The starting design is an antibody Fv that meets its target, the bacterial quinol monooxygenase YgiN, through heavy-chain loops.

Target: MKSFLFTLAAAFLLMTTAPAAEAPYRHVVLFKFKDSASPEQVQDIEKAFGELATKIDTVKGYEWGINVSPEGLNDGFTHCFFVTFADKAGLEVYLPHAAHQEFVKQLKPLLDKVCVVDYVAK

Starting design: VH: QVQLVQSGAEVKKPGASVKVSCKAFGYNFIQYDMHWVRQAPGQGLEWVGWIDPLIGITRYAQKFQGRVTMTRDTSISTAYMELSRLRSDDTAVYYCARDLDPSSDDAFDYWGQGTMVTVSS VL: DIQMTQSPSSVSASVGDRVTIACQASQSVDYVYNWYQQRPGKAPQLLIYKASTLQSGVPSRFSGSGSGTDFTLTINSLQPEDFATYYCQQAYDYSATFGGGTKLEIK

The predicted pose of the binder on its target:
Amino acid sequence: MKSFLFTLAAAFLLMTTAPAAEAPYRHVVLFKFKDSASPEQVQDIEKAFGELATKIDTVKGYEWGINVSPEGLNDGFTHCFFVTFADKAGLEVYLPHAAHQEFVKQLKPLLDKVCVVDYVAK
Amino acid sequence: QVQLVQSGAEVKKPGASVKVSCKAFGYNFIQYDMHWVRQAPGQGLEWVGWIDPLIGITRYAQKFQGRVTMTRDTSISTAYMELSRLRSDDTAVYYCARDLDPSSDDAFDYWGQGTMVTVSS
Amino acid sequence: DIQMTQSPSSVSASVGDRVTIACQASQSVDYVYNWYQQRPGKAPQLLIYKASTLQSGVPSRFSGSGSGTDFTLTINSLQPEDFATYYCQQAYDYSATFGGGTKLEIK
């Protein structure tokens, strides 16, 4: 019968935390594929992007989805890939990385257009 | 029709910089790598470097490393080459050239008209 | 860097002649090399890529052969428009090295 000595240890750990961590760096990528790109070719890119995110150690978060926005303001973009780094240095490792360059070679023949938004989380 | 149109001739003094532009027409600019090649008067062709206009990654010939910067503006389908700390032996015609194959080839199927850069004291 | 040595540096020939231009790489480039034509005062133009594939619009009198370290460009039955300078170029590595050029002059 001893229930309440853990609270002081938790409070101490919270009191020793450093100032707020640097805000994440977000790399948001929108694709529109050529009309000539087959569903299989598009699926290959979807798979390859997910694999890419696991090959590069600076990627701290990854998700993607199909654009289902109903407002008609998407300029024909169909795919959104949301990549998170700890900071800008993570992106600077990611962009020239050999795995990324291989992915880009696979992507380019199928790509109609791209939009990239990079920001530091607020 | 595929066309590469370059900026006009430049006359520079030693130690200055020059920035040459190359505007692309008739194809999807981000899909093909852009190369820069120079030719000194009466001499052969010399590769300067390339840029991937999709992701902005560059590679320069070792001779130019530290003096050349290649950039692009995808909104106007334009590539740029800037060469700094100019010397008299940088006097040449500078060409932009498109890579034939978006996946792996380094054959240059379309060339700009060339930009004469003259470096003289 | 892969060095490309081109020979001869110049050649004189007549319309109707067959001409061969040689290129040698300092190490194997397999089939990954190209040929260009440059007329005086003009930008180079791609003739042949990947050793033997003719670029669109290039006449069949042009041909390329060889692999590894020794390559040739052959022009069968020379025409007046063929008098120009010719360059080989390796594309095997990142440096895109050119040969020194061969000037083809009318005899």

Numbering is sequential along each chain, and binder residues are marked heavy or light. Structures and effects on binding are all computed, not measured, and rest on how a prediction model rates the interface.

In CDR-H1, heavy Asn28 hydrogen-bonds to the backbone of target Asp112, while heavy Gln31 bonds to target Lys34 and the backbone of Lys108 and Leu111. Heavy Asp33 and, in CDR-H2, heavy Asp52 form salt bridges with target Lys108. Nonpolar side chains complete the fit: heavy Leu54 lies against target Lys108, Leu111 and Val114, heavy Ile55 against target His100 and Val104, and heavy Ile57 against target Pro96.

## Design 1: Heavy 28

What happens when heavy Asn28→Glu puts an acid in CDR-H1?

Prediction: The design is inferior by the score, so Asn stays. Its amide bonded to the backbone of target Asp112, whereas the Glu variant cannot be placed reliably. Repulsion between the acids is one possible reason.

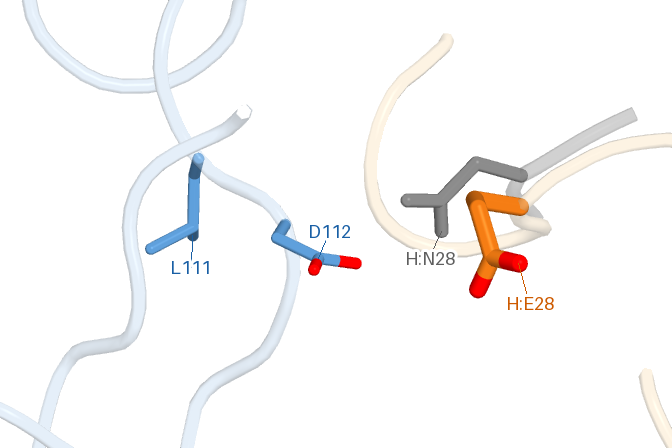
Heavy Asn28→Glu near target Leu111 and Asp112, with the old side chain gray, the new one orange and target residues blue. These views use one predicted model apiece and draw its polar contacts as dashes; the text counts only contacts that most of the models share.

## Design 2: Heavy 57

How does an aromatic ring fare, with heavy Ile57→Trp?

Prediction: Binding is far less likely, by the model, and the mutation is dropped. Ile rested on target Pro96; with Trp, no dependable pose emerges. Aromatic rings often stack on proline, but this one may lack room.

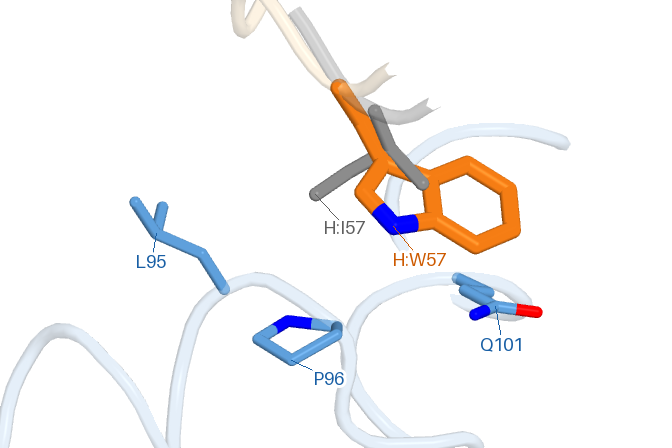
Heavy Ile57→Trp beside target Leu95, Pro96 and Gln101.

## Design 3: Heavy 57

And if heavy Ile57→Val removes a carbon?

Prediction: This is superior by the score and becomes the working design. Val keeps the contact with target Pro96, although heavy Leu54 loses touch with target Leu111. The smaller branch may fit more easily, but the contacts alone do not explain the gain.

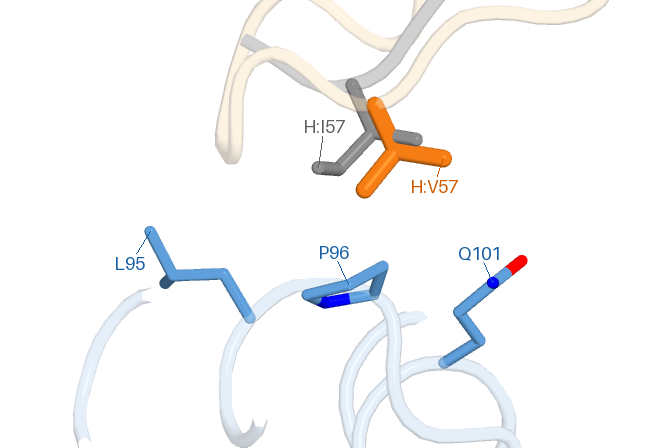
Heavy Ile57→Val with target Leu95, Pro96 and Gln101.

## Design 4: Heavy 31

What follows when heavy Gln31→Leu exchanges an amide for a hydrocarbon?

Prediction: The model finds this design more likely to bind, and Leu is carried forward. Hydrogen bonds to the backbone of target Lys108 and Leu111 give way to packing against Leu111, and heavy Ser103 now meets target Pro109. Burying nonpolar surface may be worth more here than bonds that water can also supply.

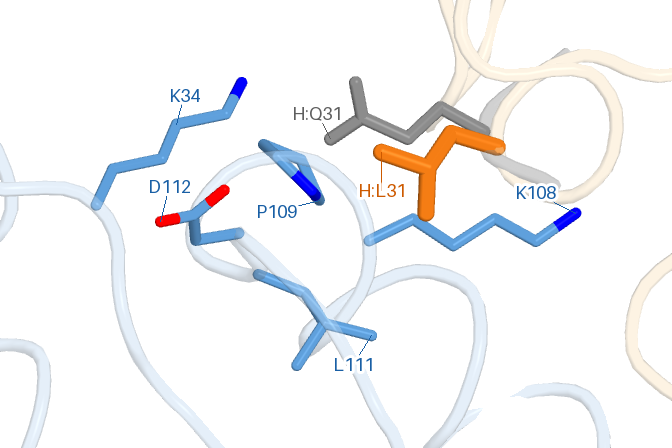
Heavy Gln31→Leu among target Lys34, Lys108, Pro109, Leu111 and Asp112.

## Design 5: Heavy 54 and 103

What do you expect from heavy Leu54→Ser/Ser103→Tyr, which shrinks one side chain and enlarges another?

Prediction: By the score, the pair is far inferior, and neither is kept. The binder sits differently: heavy 54 leaves target Lys108 to touch and hydrogen-bond with Gln101, while heavy 103 moves from target Pro109 to Val104 and Val114. New contacts need not mean a better interface, and either mutation could be responsible.

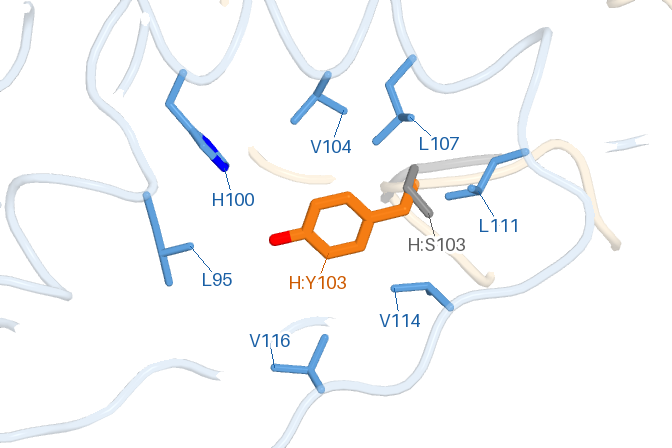
Heavy Ser103→Tyr, with the old binder laid onto the new pose, near target His100, Val104, Leu111 and Val114.

## Design 6: Heavy 57

Where does a single ring, heavy Val57→Phe, leave us?

Prediction: It is much less likely to bind, by the model, so Val remains. Val lay against target Pro96 and Gln101, but Phe leaves the placement uncertain. Together with Trp, this suggests a space too tight for rings.

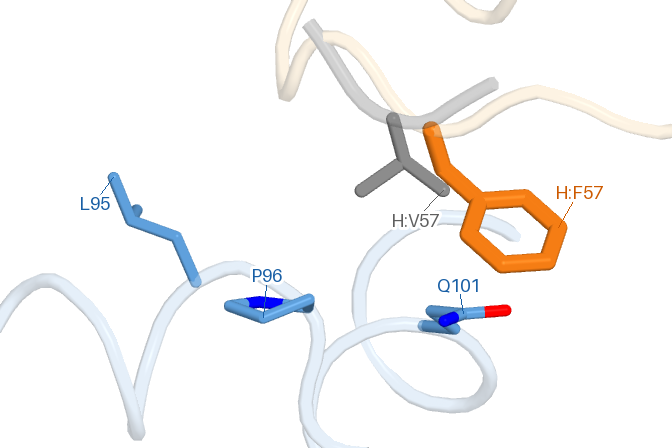
Heavy Val57→Phe next to target Leu95, Pro96 and Gln101.

## Design 7: Heavy 33 and 103

Suppose heavy Asp33→Asn/Ser103→Thr removes a charge and adds a methyl group. What then?

Prediction: The result is superior by the score, and both mutations join the working design. Heavy 33 trades its salt bridge with target Lys108 for a hydrogen bond, while heavy 103 stays on target Pro109. With heavy Asp52 still pairing with that lysine, a neutral partner may suffice, though this design cannot separate the two effects.

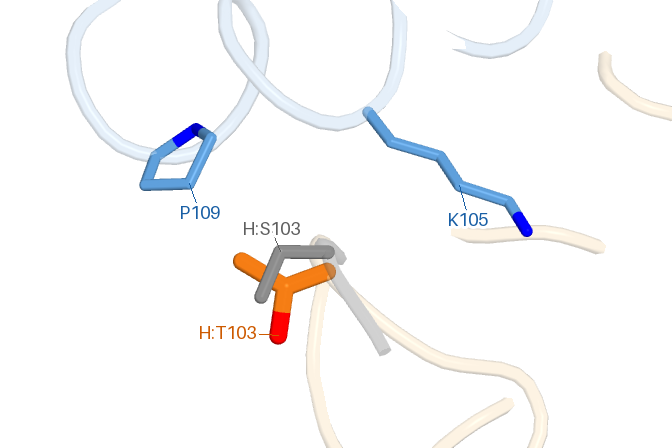
Heavy Ser103→Thr beside target Lys105 and Pro109.

## Design 8: Heavy 54

How does shortening a nonpolar side chain play out in heavy Leu54→Val?

Prediction: The model makes binding far less likely, and Leu is retained. Leu leaned on target Lys108, whereas Val yields no trustworthy pose. Lysine has a long hydrocarbon stem, which Val may be too short to reach.

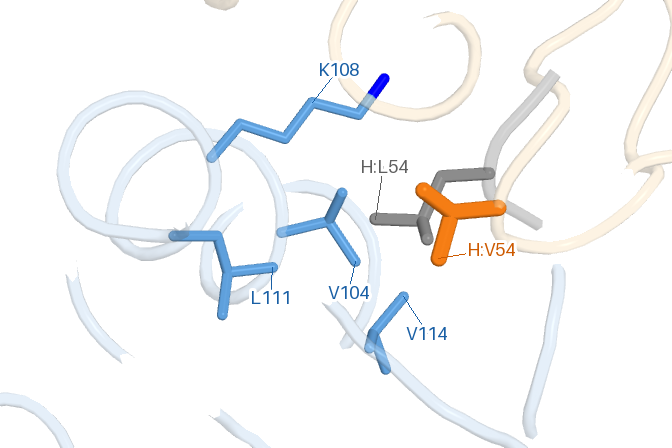
Heavy Leu54→Val among target Val104, Lys108, Leu111 and Val114.

## Design 9: Heavy 103

What does heavy Thr103→Phe do in CDR-H3?

Prediction: Phe is inferior by the score, so Thr stays. Both touch target Pro109, and the contacts do not explain the loss. Perhaps the loop accommodates a small residue more easily.

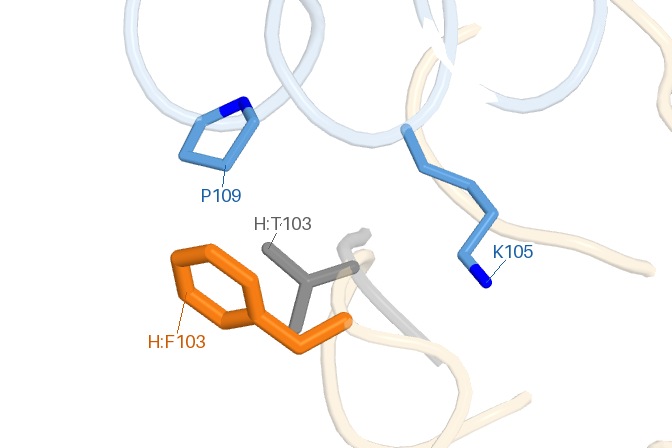
Heavy Thr103→Phe near target Lys105 and Pro109.

## Design 10: Heavy 28 and 102

How would you rank heavy Asn28→Lys/Pro102→Trp?

Prediction: It is less likely to bind, by the model, and both mutations are discarded. Heavy Lys28 keeps the backbone bond to target Asp112 and adds packing and a salt bridge there. Heavy Trp102 covers target Lys108 and Pro109, where Pro met only Lys108, and heavy Ile30 gains a backbone hydrogen bond to that lysine. These additions leave the decline unexplained; losing proline's rigidity is one possibility.

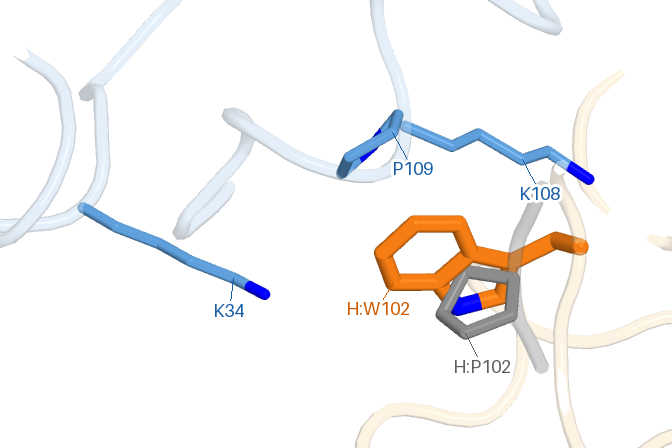
Heavy Pro102→Trp with target Lys34, Lys108 and Pro109.

## Design 11: Light 94

What comes of light Tyr94→Asn, in CDR-L3?

Prediction: The two designs are about level by the score, and Tyr is kept. Tyr hydrogen-bonded to target Lys105, which the shorter Asn only grazes. That bond seems to contribute little.

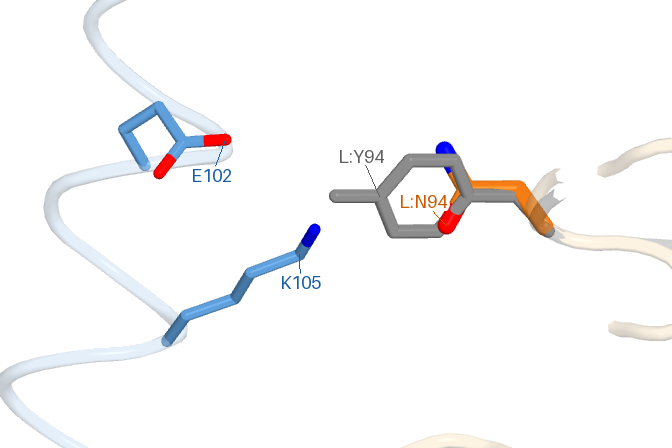
Light Tyr94→Asn beside target Glu102 and Lys105.

## Design 12: Heavy 103 and light 53

What about one mutation in each chain, heavy Thr103→Ser/light Thr53→Asn?

Prediction: Binding is about as likely as before, by the model, and the working design stands. Ser rests on target Pro109 as Thr did, and light 53 has no consistent partner either way. The methyl group at heavy 103 looks dispensable.

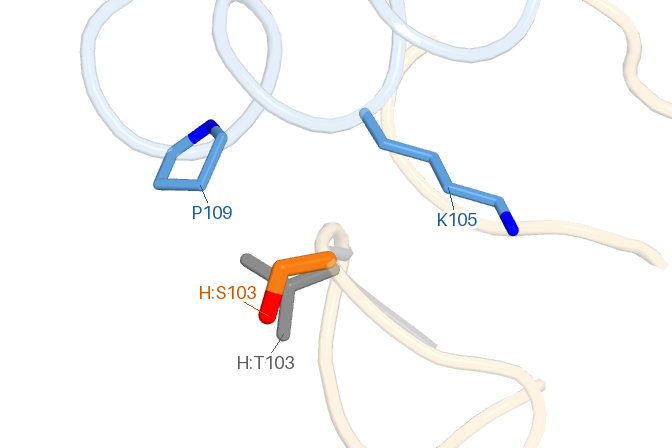
Heavy Thr103→Ser near target Lys105 and Pro109.

## Design 13: Heavy 54 and 57

What if two side chains trade places, in heavy Leu54→Val/Val57→Leu?

Prediction: The exchange is far inferior by the score and is set aside. The original residues met target Lys108 and Pro96, respectively; now the model finds no convincing arrangement. Heavy Val54 already fared badly alone, so we cannot judge heavy Leu57 separately.

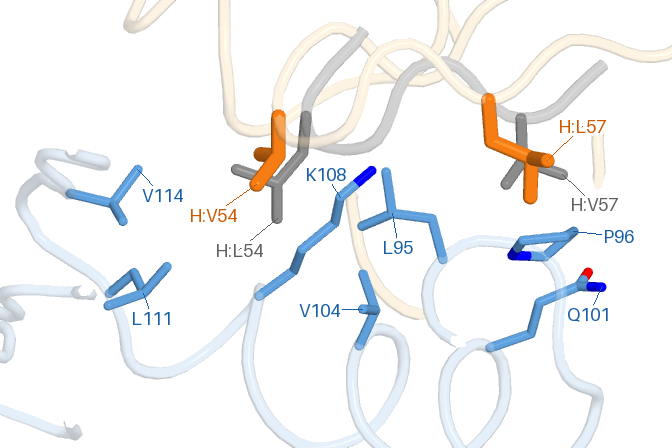
Heavy Leu54→Val/Val57→Leu among target Pro96, Gln101, Val104, Lys108 and Leu111.

## Design 14: Heavy 103 and light 96

How does heavy Thr103→Ser/light Ala96→Ser compare?

Prediction: It is roughly equivalent by the score, and neither mutation is adopted. Heavy 103 slips from target Pro109 to brush Lys105, while light 96 makes no lasting target contact before or after. The proline contact appears not to be essential.

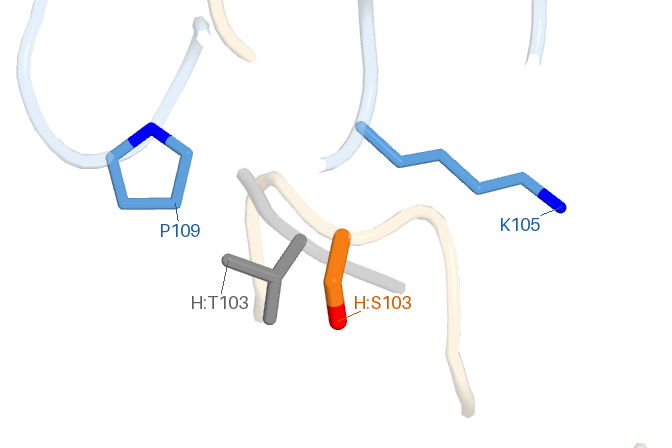
Heavy Thr103→Ser with target Lys105 and Pro109.

## What YgiN asks of a binder

The best overall is Design 7, carrying heavy Gln31→Leu/Asp33→Asn/Ile57→Val/Ser103→Thr. It is far superior to the start by the score, and its interface is predicted with moderate confidence.

Final design: VH: QVQLVQSGAEVKKPGASVKVSCKAFGYNFILYNMHWVRQAPGQGLEWVGWIDPLIGVTRYAQKFQGRVTMTRDTSISTAYMELSRLRSDDTAVYYCARDLDPTSDDAFDYWGQGTMVTVSS VL: DIQMTQSPSSVSASVGDRVTIACQASQSVDYVYNWYQQRPGKAPQLLIYKASTLQSGVPSRFSGSGSGTDFTLTINSLQPEDFATYYCQQAYDYSATFGGGTKLEIK

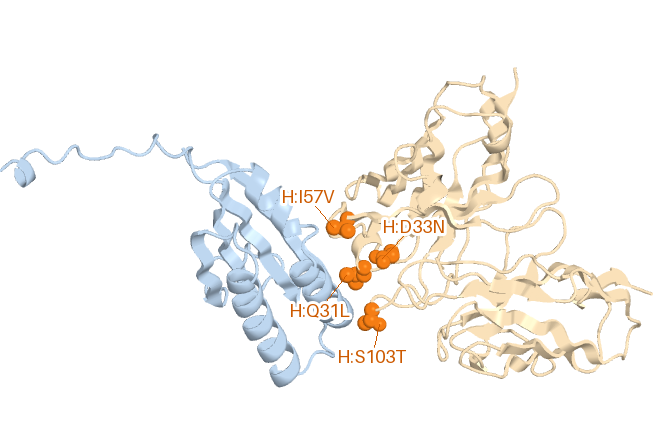
The whole final complex, with the target pale blue, the binder pale orange and side chains that differ from the start as orange spheres.

The predictions favor a heavy-chain interface centered on target Lys108. Heavy Asp52 supplies the opposite charge, heavy Asn33 a hydrogen bond, and heavy Leu54 and Pro102 the packing. Around this center they favor aliphatic side chains: heavy Leu31 on target Leu111 and a compact heavy Val57 on target Pro96. Heavy Ile55, never varied, covers target His100 and Val104. Small Ser or Thr suits heavy 103, and the light-chain mutations tried matter little.

The predictions discourage aromatic rings at heavy 57, Phe at heavy 103, a shorter residue at heavy 54 and Glu at heavy 28. Added contacts alone are no sign of better predicted binding; the size and fit of each side chain appear to matter more.